Scientist: An exposed-ended chain finishing in phenylalanine gives this site its landmark residue. The target is 2-amino-4-hydroxy-6-hydroxymethyldihydropteridine pyrophosphokinase from Prevotellaceae: MAENKKLILSLGSNYNHEKNITEAISLLKKMFGKDDIVFSRQLWTNPIDIKSDKFLNCILFTHTSCGLDEVEKNMKELERICGRTKEEKKENIIKIDIDILQYGDLKLHDKDWARGYVKELMKECPF

The starting binder is a nanobody, numbered sequentially rather than by an antibody scheme: EVQLVESGGGVVQPGGSLRLSCAASGFTFSSYVQYWYRQAAGIERELIASIFQSGSTYYVDSVKGRFTISRDNSENTMYLQMNSLRAEDTGLYYCAKIEQIWDEGGINTDSIIYWGQGTLVTVSS

A model of the two together, with the target as the first chain:
């Protein structure tokens, strides 16, 4: 696997969590190859104890030969596709949100790395 | 019913080689990433190598270039070829698999690591 960069993504959903996470995972498996990808267990985060939507979170671990700009484009397209299939009305509904936490040796979203749920899910990192 | 059984450990001189095996049963071996961990005295188990279902591999820096992980899905067996062994490689070597646990709502909010019993590698002069 020459020139493969580590890629760590964070997935989150606050609406129809099981369905939207499952659909996103299916699309990501097609994009990166189902045999080259690991998903962590899922973990709930704020606002779990209030009546507003809770987030269900998952971390994806894979490799890519694409440049960071291409990965960013692909993640935005995936978010759009998942939103297009489900949402019509709720403006504060996040069917799926995909953030790049790490690309190669470059860590992004520094504040997220300090959060407890990221630390927990990173225990399942295969690299 | 998941079972992982390591073998191939032993005593070897610095610079020597060993080949570890991990025989797996009780699950669909080809569907999982497989892991080698090691544990030196007084230290927590550490991941040292992994191999994806595709055959893609990962190694920690301390073993990269010296160790080679491989898998034979037809034999449900994973291997670790260890070359150029050093004293700091001494420890108990475990294979592992991680399994996601689903709750009644179809959400996998928990995971279990299955371990073998370990095989001892001693690198001594």
């Amino acid at each position: 696997m020459a020139e493969n960069k580590k890629l760590i993504l964070s997935l989150g959903s606050n609406y129809n969590h099981e369905k939207n996470i499952t659909e996103a995972i299916s699309l990501l498996k097609k994009m990166f190859g189902k045999d080259d990808i690991v998903f962590s267990r899922q973990l709930w985060t704020n606002p779990i104890d209030i009546k507003s939507d809770k987030f269900l979170n998952c971390i994806l671990f894979t490799h890519t030969s694409c440049g960071l700009d291409e990965v960013e484009k692909n993640m935005k397209e995936l978010e759009r596709i998942c939103g297009r299939t489900k949402e019509e009305k709720k403006e504060n509904i996040i069917k799926i949100d995909i953030d790049i936490l790490q690309y190669g040796d470059l860590k992004l979203h520094d504040k997220d790395w300090a959060r407890g749920y990221v630390k927990e899910l990173m225990k399942e990192c295969p690299f | 019913e998941v079972q992982l059984v390591e073998s191939g450990g032993g005593v070897v001189q610095p610079g020597g080689s060993l080949r570890l095996s991990c025989a797996a049963s009780g699950f669909t071996f080809s569907s999982y990433v497989q892991y080698w961990y090691r544990q030196a005295a007084g230290i927590e188990r550490e991941l040292i190598a992994s191999i994806f279902q595709s055959g893609s591999t990962y190694y920690v820096d301390s073993v990269k270039g010296r160790f080679t992980i491989s898998r034979d899905n037809s034999e449900n067996t994973m291997y670790l070829q260890m070359n150029s062994l050093r004293a700091e490689d001494t420890g108990l070597y475990y294979c592992a698999k991680i399994e996601q646990i689903w709750d009644e709502g179809g959400i996998n909010t928990d995971s279990i690591i299955y371990w073998g019993q370990g095989t001892l590698v001693t690198v001594s002069s």

Colleague: Every structure and binding outcome here is computed, and none is measured.

Scientist: The binder's Tyr58, in CDR2, rests against that last target residue, Phe127. Suppose Y58E is introduced. What happens to binding?

Colleague: It probably weakens. No reliable pose emerges, but a negative charge may be unwelcome near the target's Asp36 and chain end.

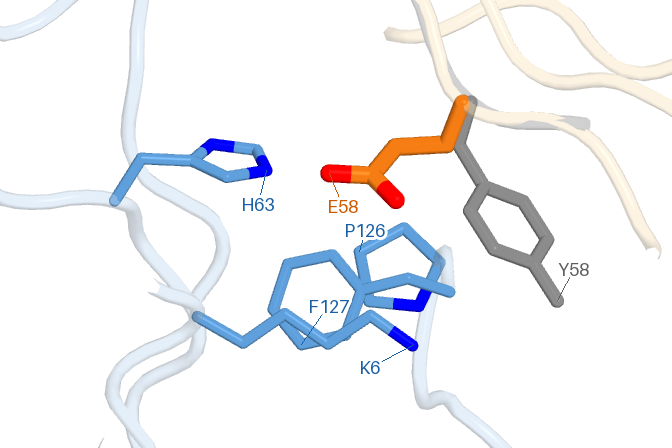
Y58E is overlaid on the earlier pose near target His63 and Phe127, with the old side chain gray, the new one orange and target residues blue. Each close-up shows one of several predicted models, with close polar atoms joined by dashes; the text counts only contacts that most of the models share.

Scientist: Gly106 in CDR3 grazes target Glu18. Should I expect G106H to boost binding?

Colleague: No, expect a decline. The binder's placement becomes uncertain; perhaps this turn cannot accommodate a side chain.

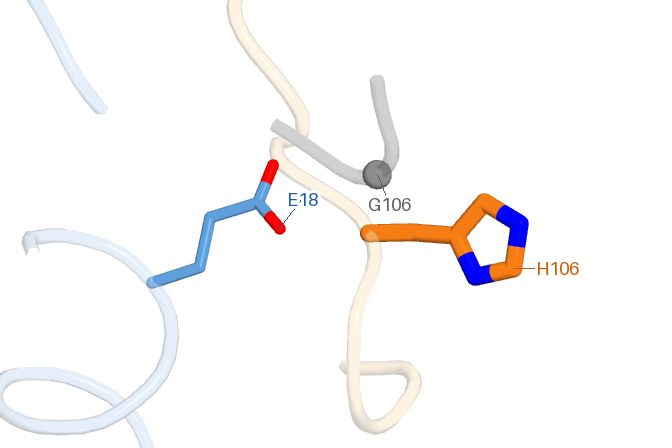
G106H is shown beside target Glu18.

Scientist: Phe52 in CDR2 nestles among target Asp36, Ile37, Val38, His63, Pro126 and Phe127. Up, down or flat for F52Y?

Colleague: Down, by prediction, with no dependable pose. The added hydroxyl may lack room or a hydrogen-bond partner in this largely nonpolar pocket.

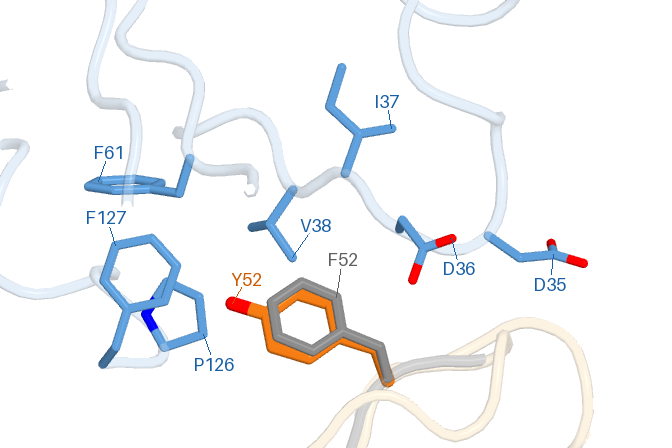
F52Y is overlaid on the earlier pose among target Asp36, Val38, Pro126 and Phe127.

Scientist: In CDR2, Gln53 lies against target Asp35, their backbones hydrogen-bonded, and Tyr58 touches target Phe127. How would Q53R with Y58N change the interaction?

Colleague: It is predicted to strengthen greatly, making this mutant the current lead. Arg53 keeps the old contacts, adding a salt bridge to target Asp35 and a hydrogen bond to the target's Lys34 backbone. Asn58 still touches Phe127 and hydrogen-bonds to target His63. These polar matches plausibly outweigh hydrogen bonds lost elsewhere, though neither substitution can be credited alone.

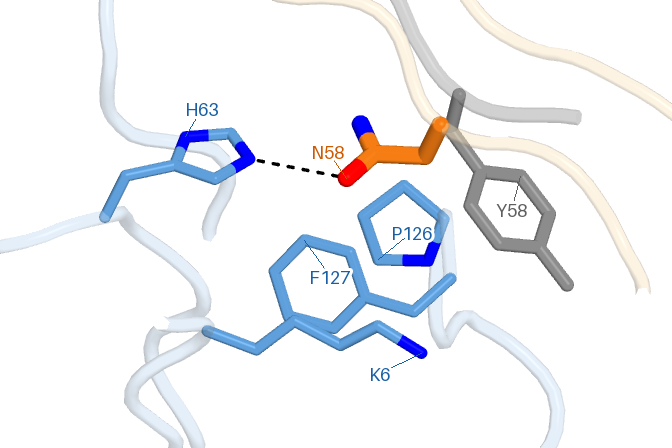
Y58N is shown with target Lys6, His63, Pro126 and Phe127.

Scientist: Tyr35 in CDR1 leans on target Pro126. Is binding better after Y35M, or not?

Colleague: Better in the model, so it carries forward. Met35 touches the same proline, and its flexible, nonpolar chain may fit more easily than a ring.

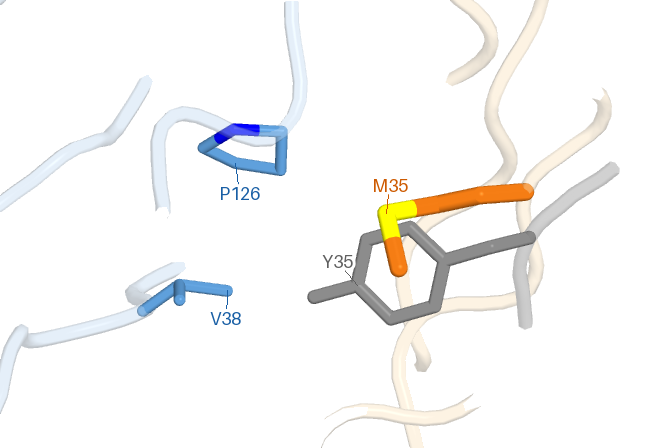
Y35M is shown with target Val38 and Pro126.

Scientist: The binder's Phe52 still occupies its pocket, though it no longer touches target Ile37. What happens with F52L?

Colleague: Binding probably weakens sharply. No convincing pose is found; leucine is hydrophobic too, but may not fill the space as a flat ring does.

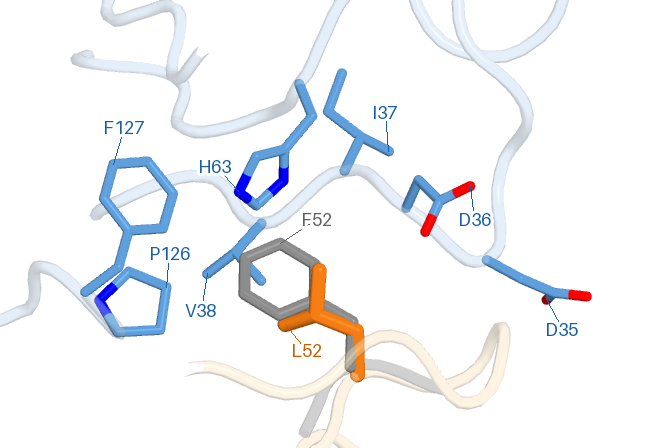
F52L is shown among target Asp36, Val38, His63, Pro126 and Phe127.

Scientist: Ser111 in CDR3 touches and hydrogen-bonds to target Glu124. Should I expect a boost from S111Y together with F52Y in that pocket?

Colleague: No, expect a steep decline, without a trustworthy pose. F52Y is already unfavorable alone, so the effect of S111Y is unclear.

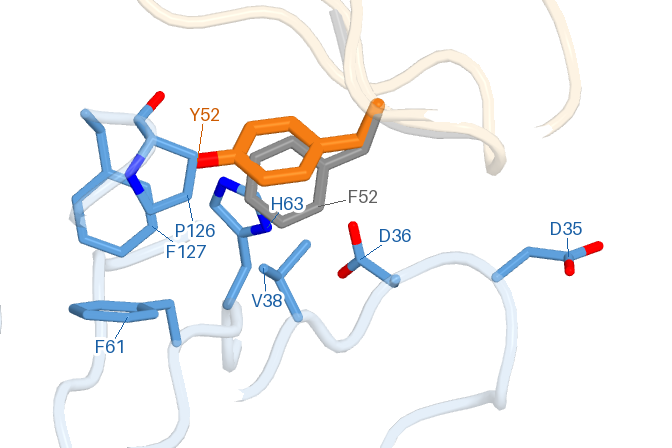
F52Y is overlaid on the earlier pose near target Val38, His63, Pro126 and Phe127.

Scientist: Ile107 in CDR3 sits against target Glu18, Gln42 and Leu56. Up, down or flat for I107V?

Colleague: Flat, by prediction, so the current lead keeps isoleucine. Valine reaches the same partners, suggesting the extra carbon matters little.

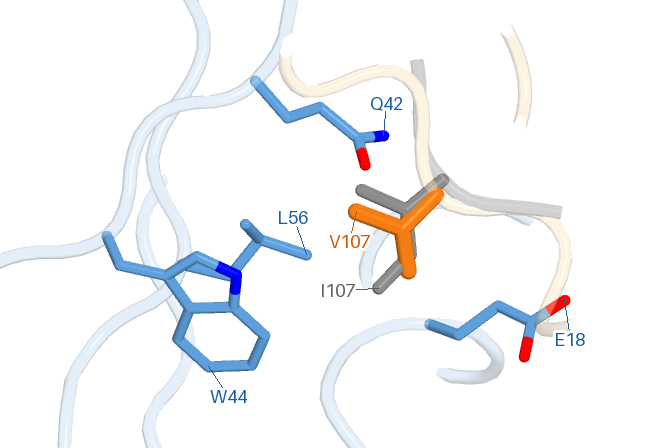
I107V is shown with target Glu18, Gln42, Trp44 and Leu56.

Scientist: Ile98 in CDR3 touches target Glu124. How would I98R change the interaction?

Colleague: It would likely strengthen it, and this becomes the current lead. Arg98 lies against Glu124 without a salt bridge in this model, while some packing elsewhere lapses, including the binder's Met35 on target Pro126. Attraction between opposite charges may explain the gain.

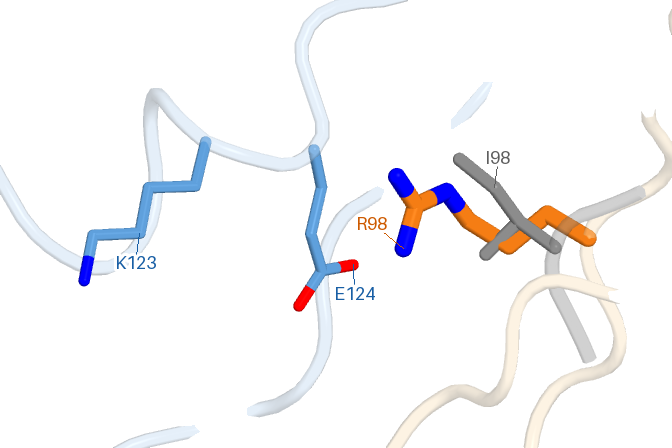
I98R is shown with target Lys123 and Glu124.

Scientist: Back to the binder's Gly106, which skims target Glu18. Is binding better after G106S?

Colleague: No, it is predicted to be far worse. Serine finds no lasting contact, and the binder's Asn108 loses contacts along target Ser40 to Gln42, although binder Arg98 gains a salt bridge. With histidine also unfavorable, the loop may need a backbone shape that glycine adopts most easily.

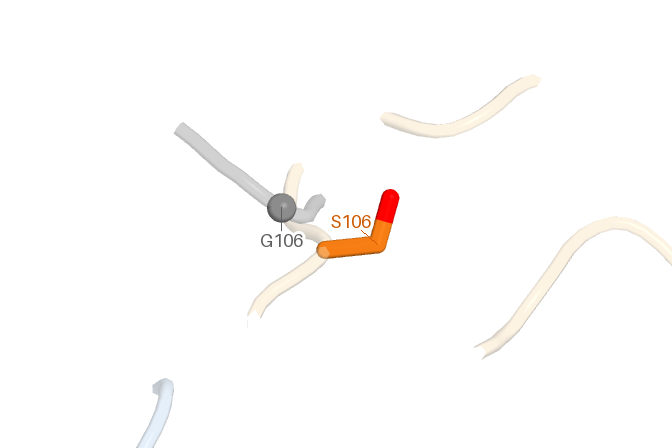
G106S is shown with no target residue near enough to draw.

Scientist: Tyr59 in CDR2 only brushes target Lys6. Suppose Y59I is introduced. What follows?

Colleague: Binding probably weakens greatly. Ile59 has no stable target contact, and its neighbor Asn58 loses the hydrogen bond to target His63. Tyrosine may help hold this stretch in position.

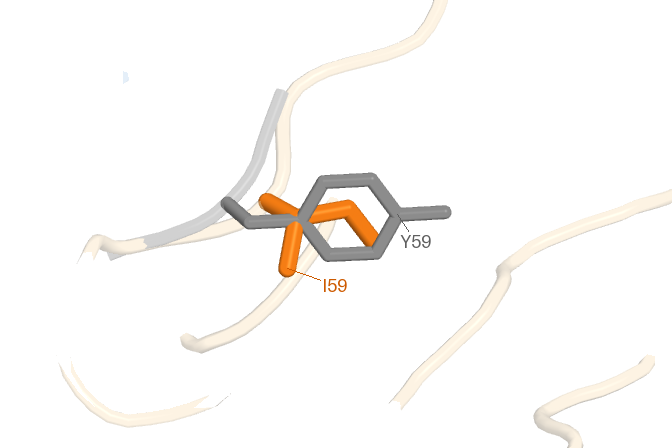
Y59I is shown with no target residue within drawing range.

Scientist: Ile113 in CDR3 makes no consistent contact with the target. Should I expect I113W to boost binding?

Colleague: Yes, a boost is likely, and it joins the current lead. Trp113 reaches target Glu124, while the binder's Arg98 gains a salt bridge to that glutamate and a hydrogen bond to the target's Phe39 backbone. The large ring may both fill a gap and steady the arginine.

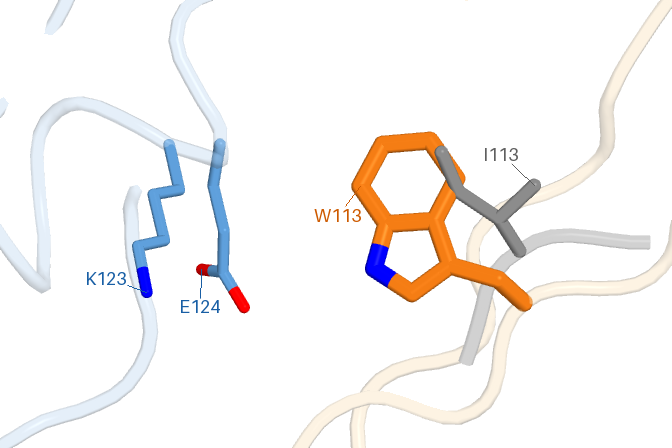
I113W is shown with target Lys123 and Glu124.

Scientist: The binder's Arg53 holds target Asp35 through packing, a backbone hydrogen bond and a salt bridge. Up, down or flat for R53Y?

Colleague: Far down, by prediction. Tyrosine still touches Asp35, but its backbone bonds to target Asp36 instead. Losing the charge pair is a likely cause.

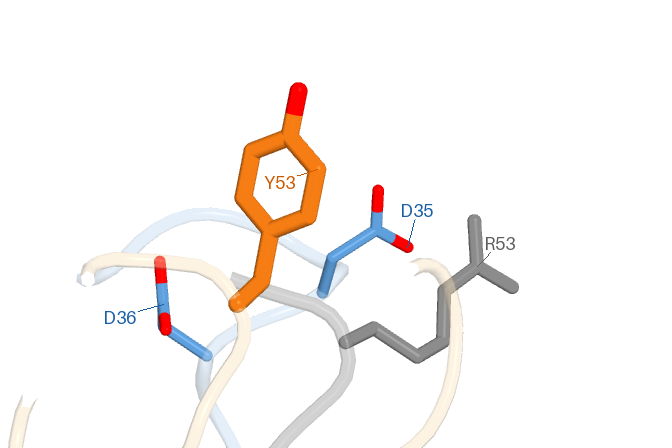
R53Y is shown with target Asp35 and Asp36.

Scientist: Gly105 in CDR3 just reaches target Glu18. How would G105A change the interaction?

Colleague: It likely wouldn't, so glycine stays. Alanine makes the same faint contact; a methyl group seems tolerable here.

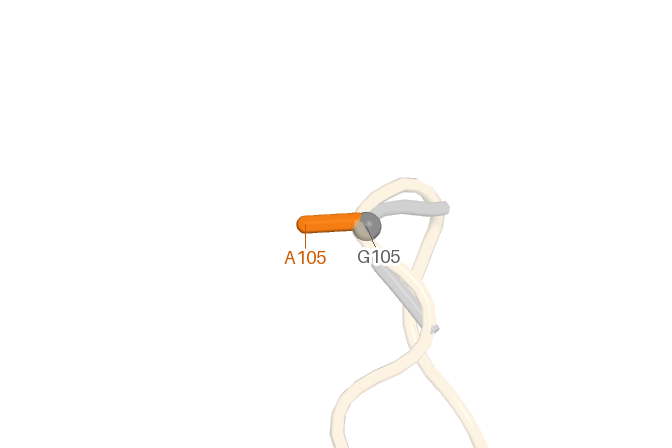
G105A is shown with no target residue close enough to include.

Scientist: Asp110 in CDR3 lightly touches target Arg41. Is binding better after D110Q?

Colleague: Not better; it is predicted to be about unchanged, and aspartate stays. Glutamine touches Arg41 just as lightly, suggesting the charge contributes little.

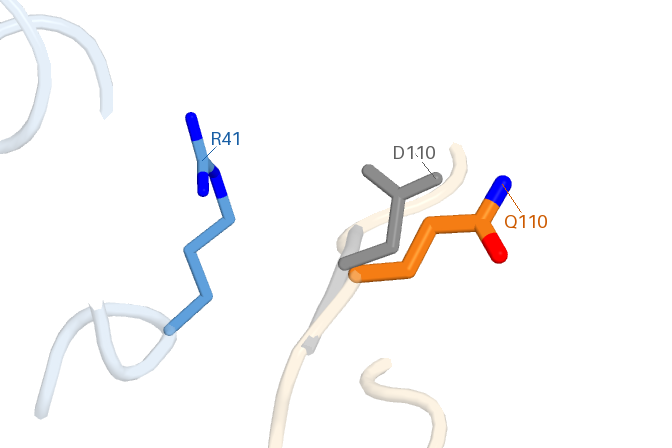
D110Q is shown beside target Arg41.

Scientist: Val33 in CDR1 rests on target Val38, and the binder's Arg53 pairs with target Asp35. Suppose V33I and R53H come together. What happens?

Colleague: Binding probably drops sharply. Ile33 still meets Val38, and His53 touches Asp35 without a salt bridge. The binder's Ser54 lets go of Asp35, and its Phe52 loses Val38. Lost charge or crowding by isoleucine could be responsible; this mutant cannot separate them.

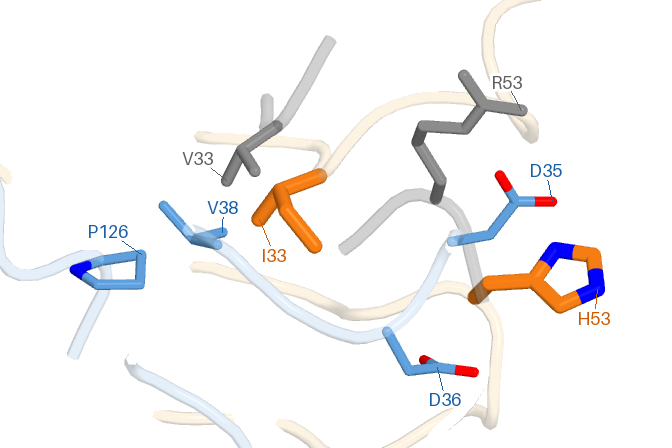
R53H and V33I are shown with target Asp35, Asp36, Val38 and Pro126.

Scientist: The binder's Arg53 and Arg98 form salt bridges with target Asp35 and Glu124 respectively, and Arg98 also bonds to the target's Phe39 backbone. Should I expect a boost from R53K with R98G?

Colleague: No, expect a large decline, with no credible pose. Glycine removes the side chain that engages Glu124, while lysine keeps the charge but changes its geometry. Either could contribute.

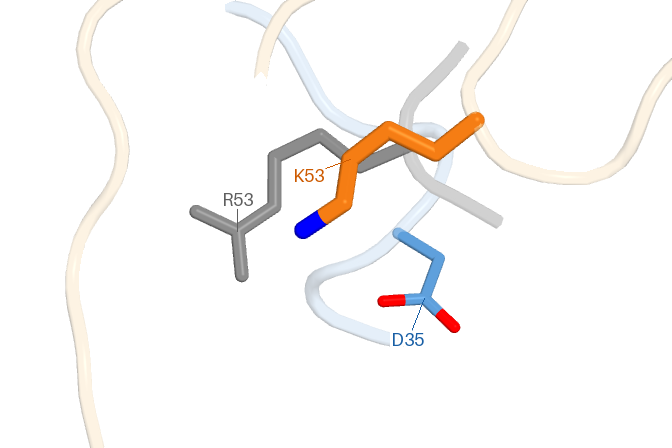
R53K is shown beside target Asp35.

Scientist: Which design ranks best overall?

Colleague: The one carrying Y35M, Q53R, Y58N, I98R and I113W. It is predicted to bind far better than the start, with a confidently modelled interface: EVQLVESGGGVVQPGGSLRLSCAASGFTFSSYVQMWYRQAAGIERELIASIFRSGSTNYVDSVKGRFTISRDNSENTMYLQMNSLRAEDTGLYYCAKREQIWDEGGINTDSIWYWGQGTLVTVSS

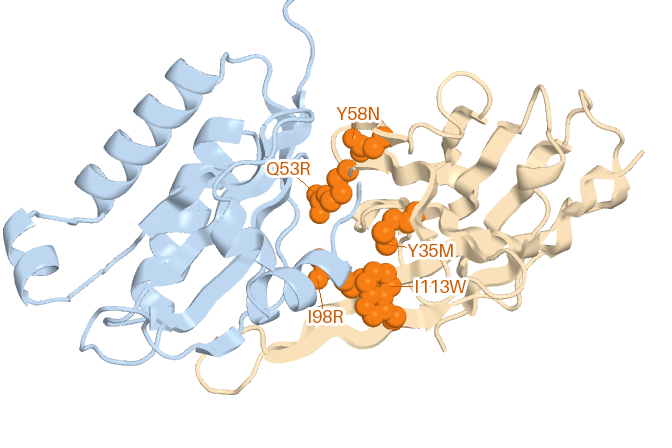
The whole final complex shows the target in pale blue and the binder in pale orange, with side chains that differ from the start as orange spheres.

Scientist: So what does this target want from a binder?

Colleague: The predictions favor a snug aromatic center flanked by positive charges. Binder Phe52 fills the pocket around target Val38, His63, Pro126 and Phe127. Arginines at binder positions 53 and 98 meet target Asp35 and Glu124, with a tryptophan at 113 against that glutamate.

Small polar side chains suit the rim: binder Ser54 and Ser56 hydrogen-bond to target Asp36, and binder Asn58 to target His63. In CDR3, Asn108 pairs its backbone with target Gln42, and either isoleucine or valine serves at 107.

The predictions argue against tyrosine or leucine at binder position 52, an uncharged ring at 53 and glutamate at 58. They also favor keeping the binder's Gly106 and Tyr59, which hardly touch the target but may position the residues that do.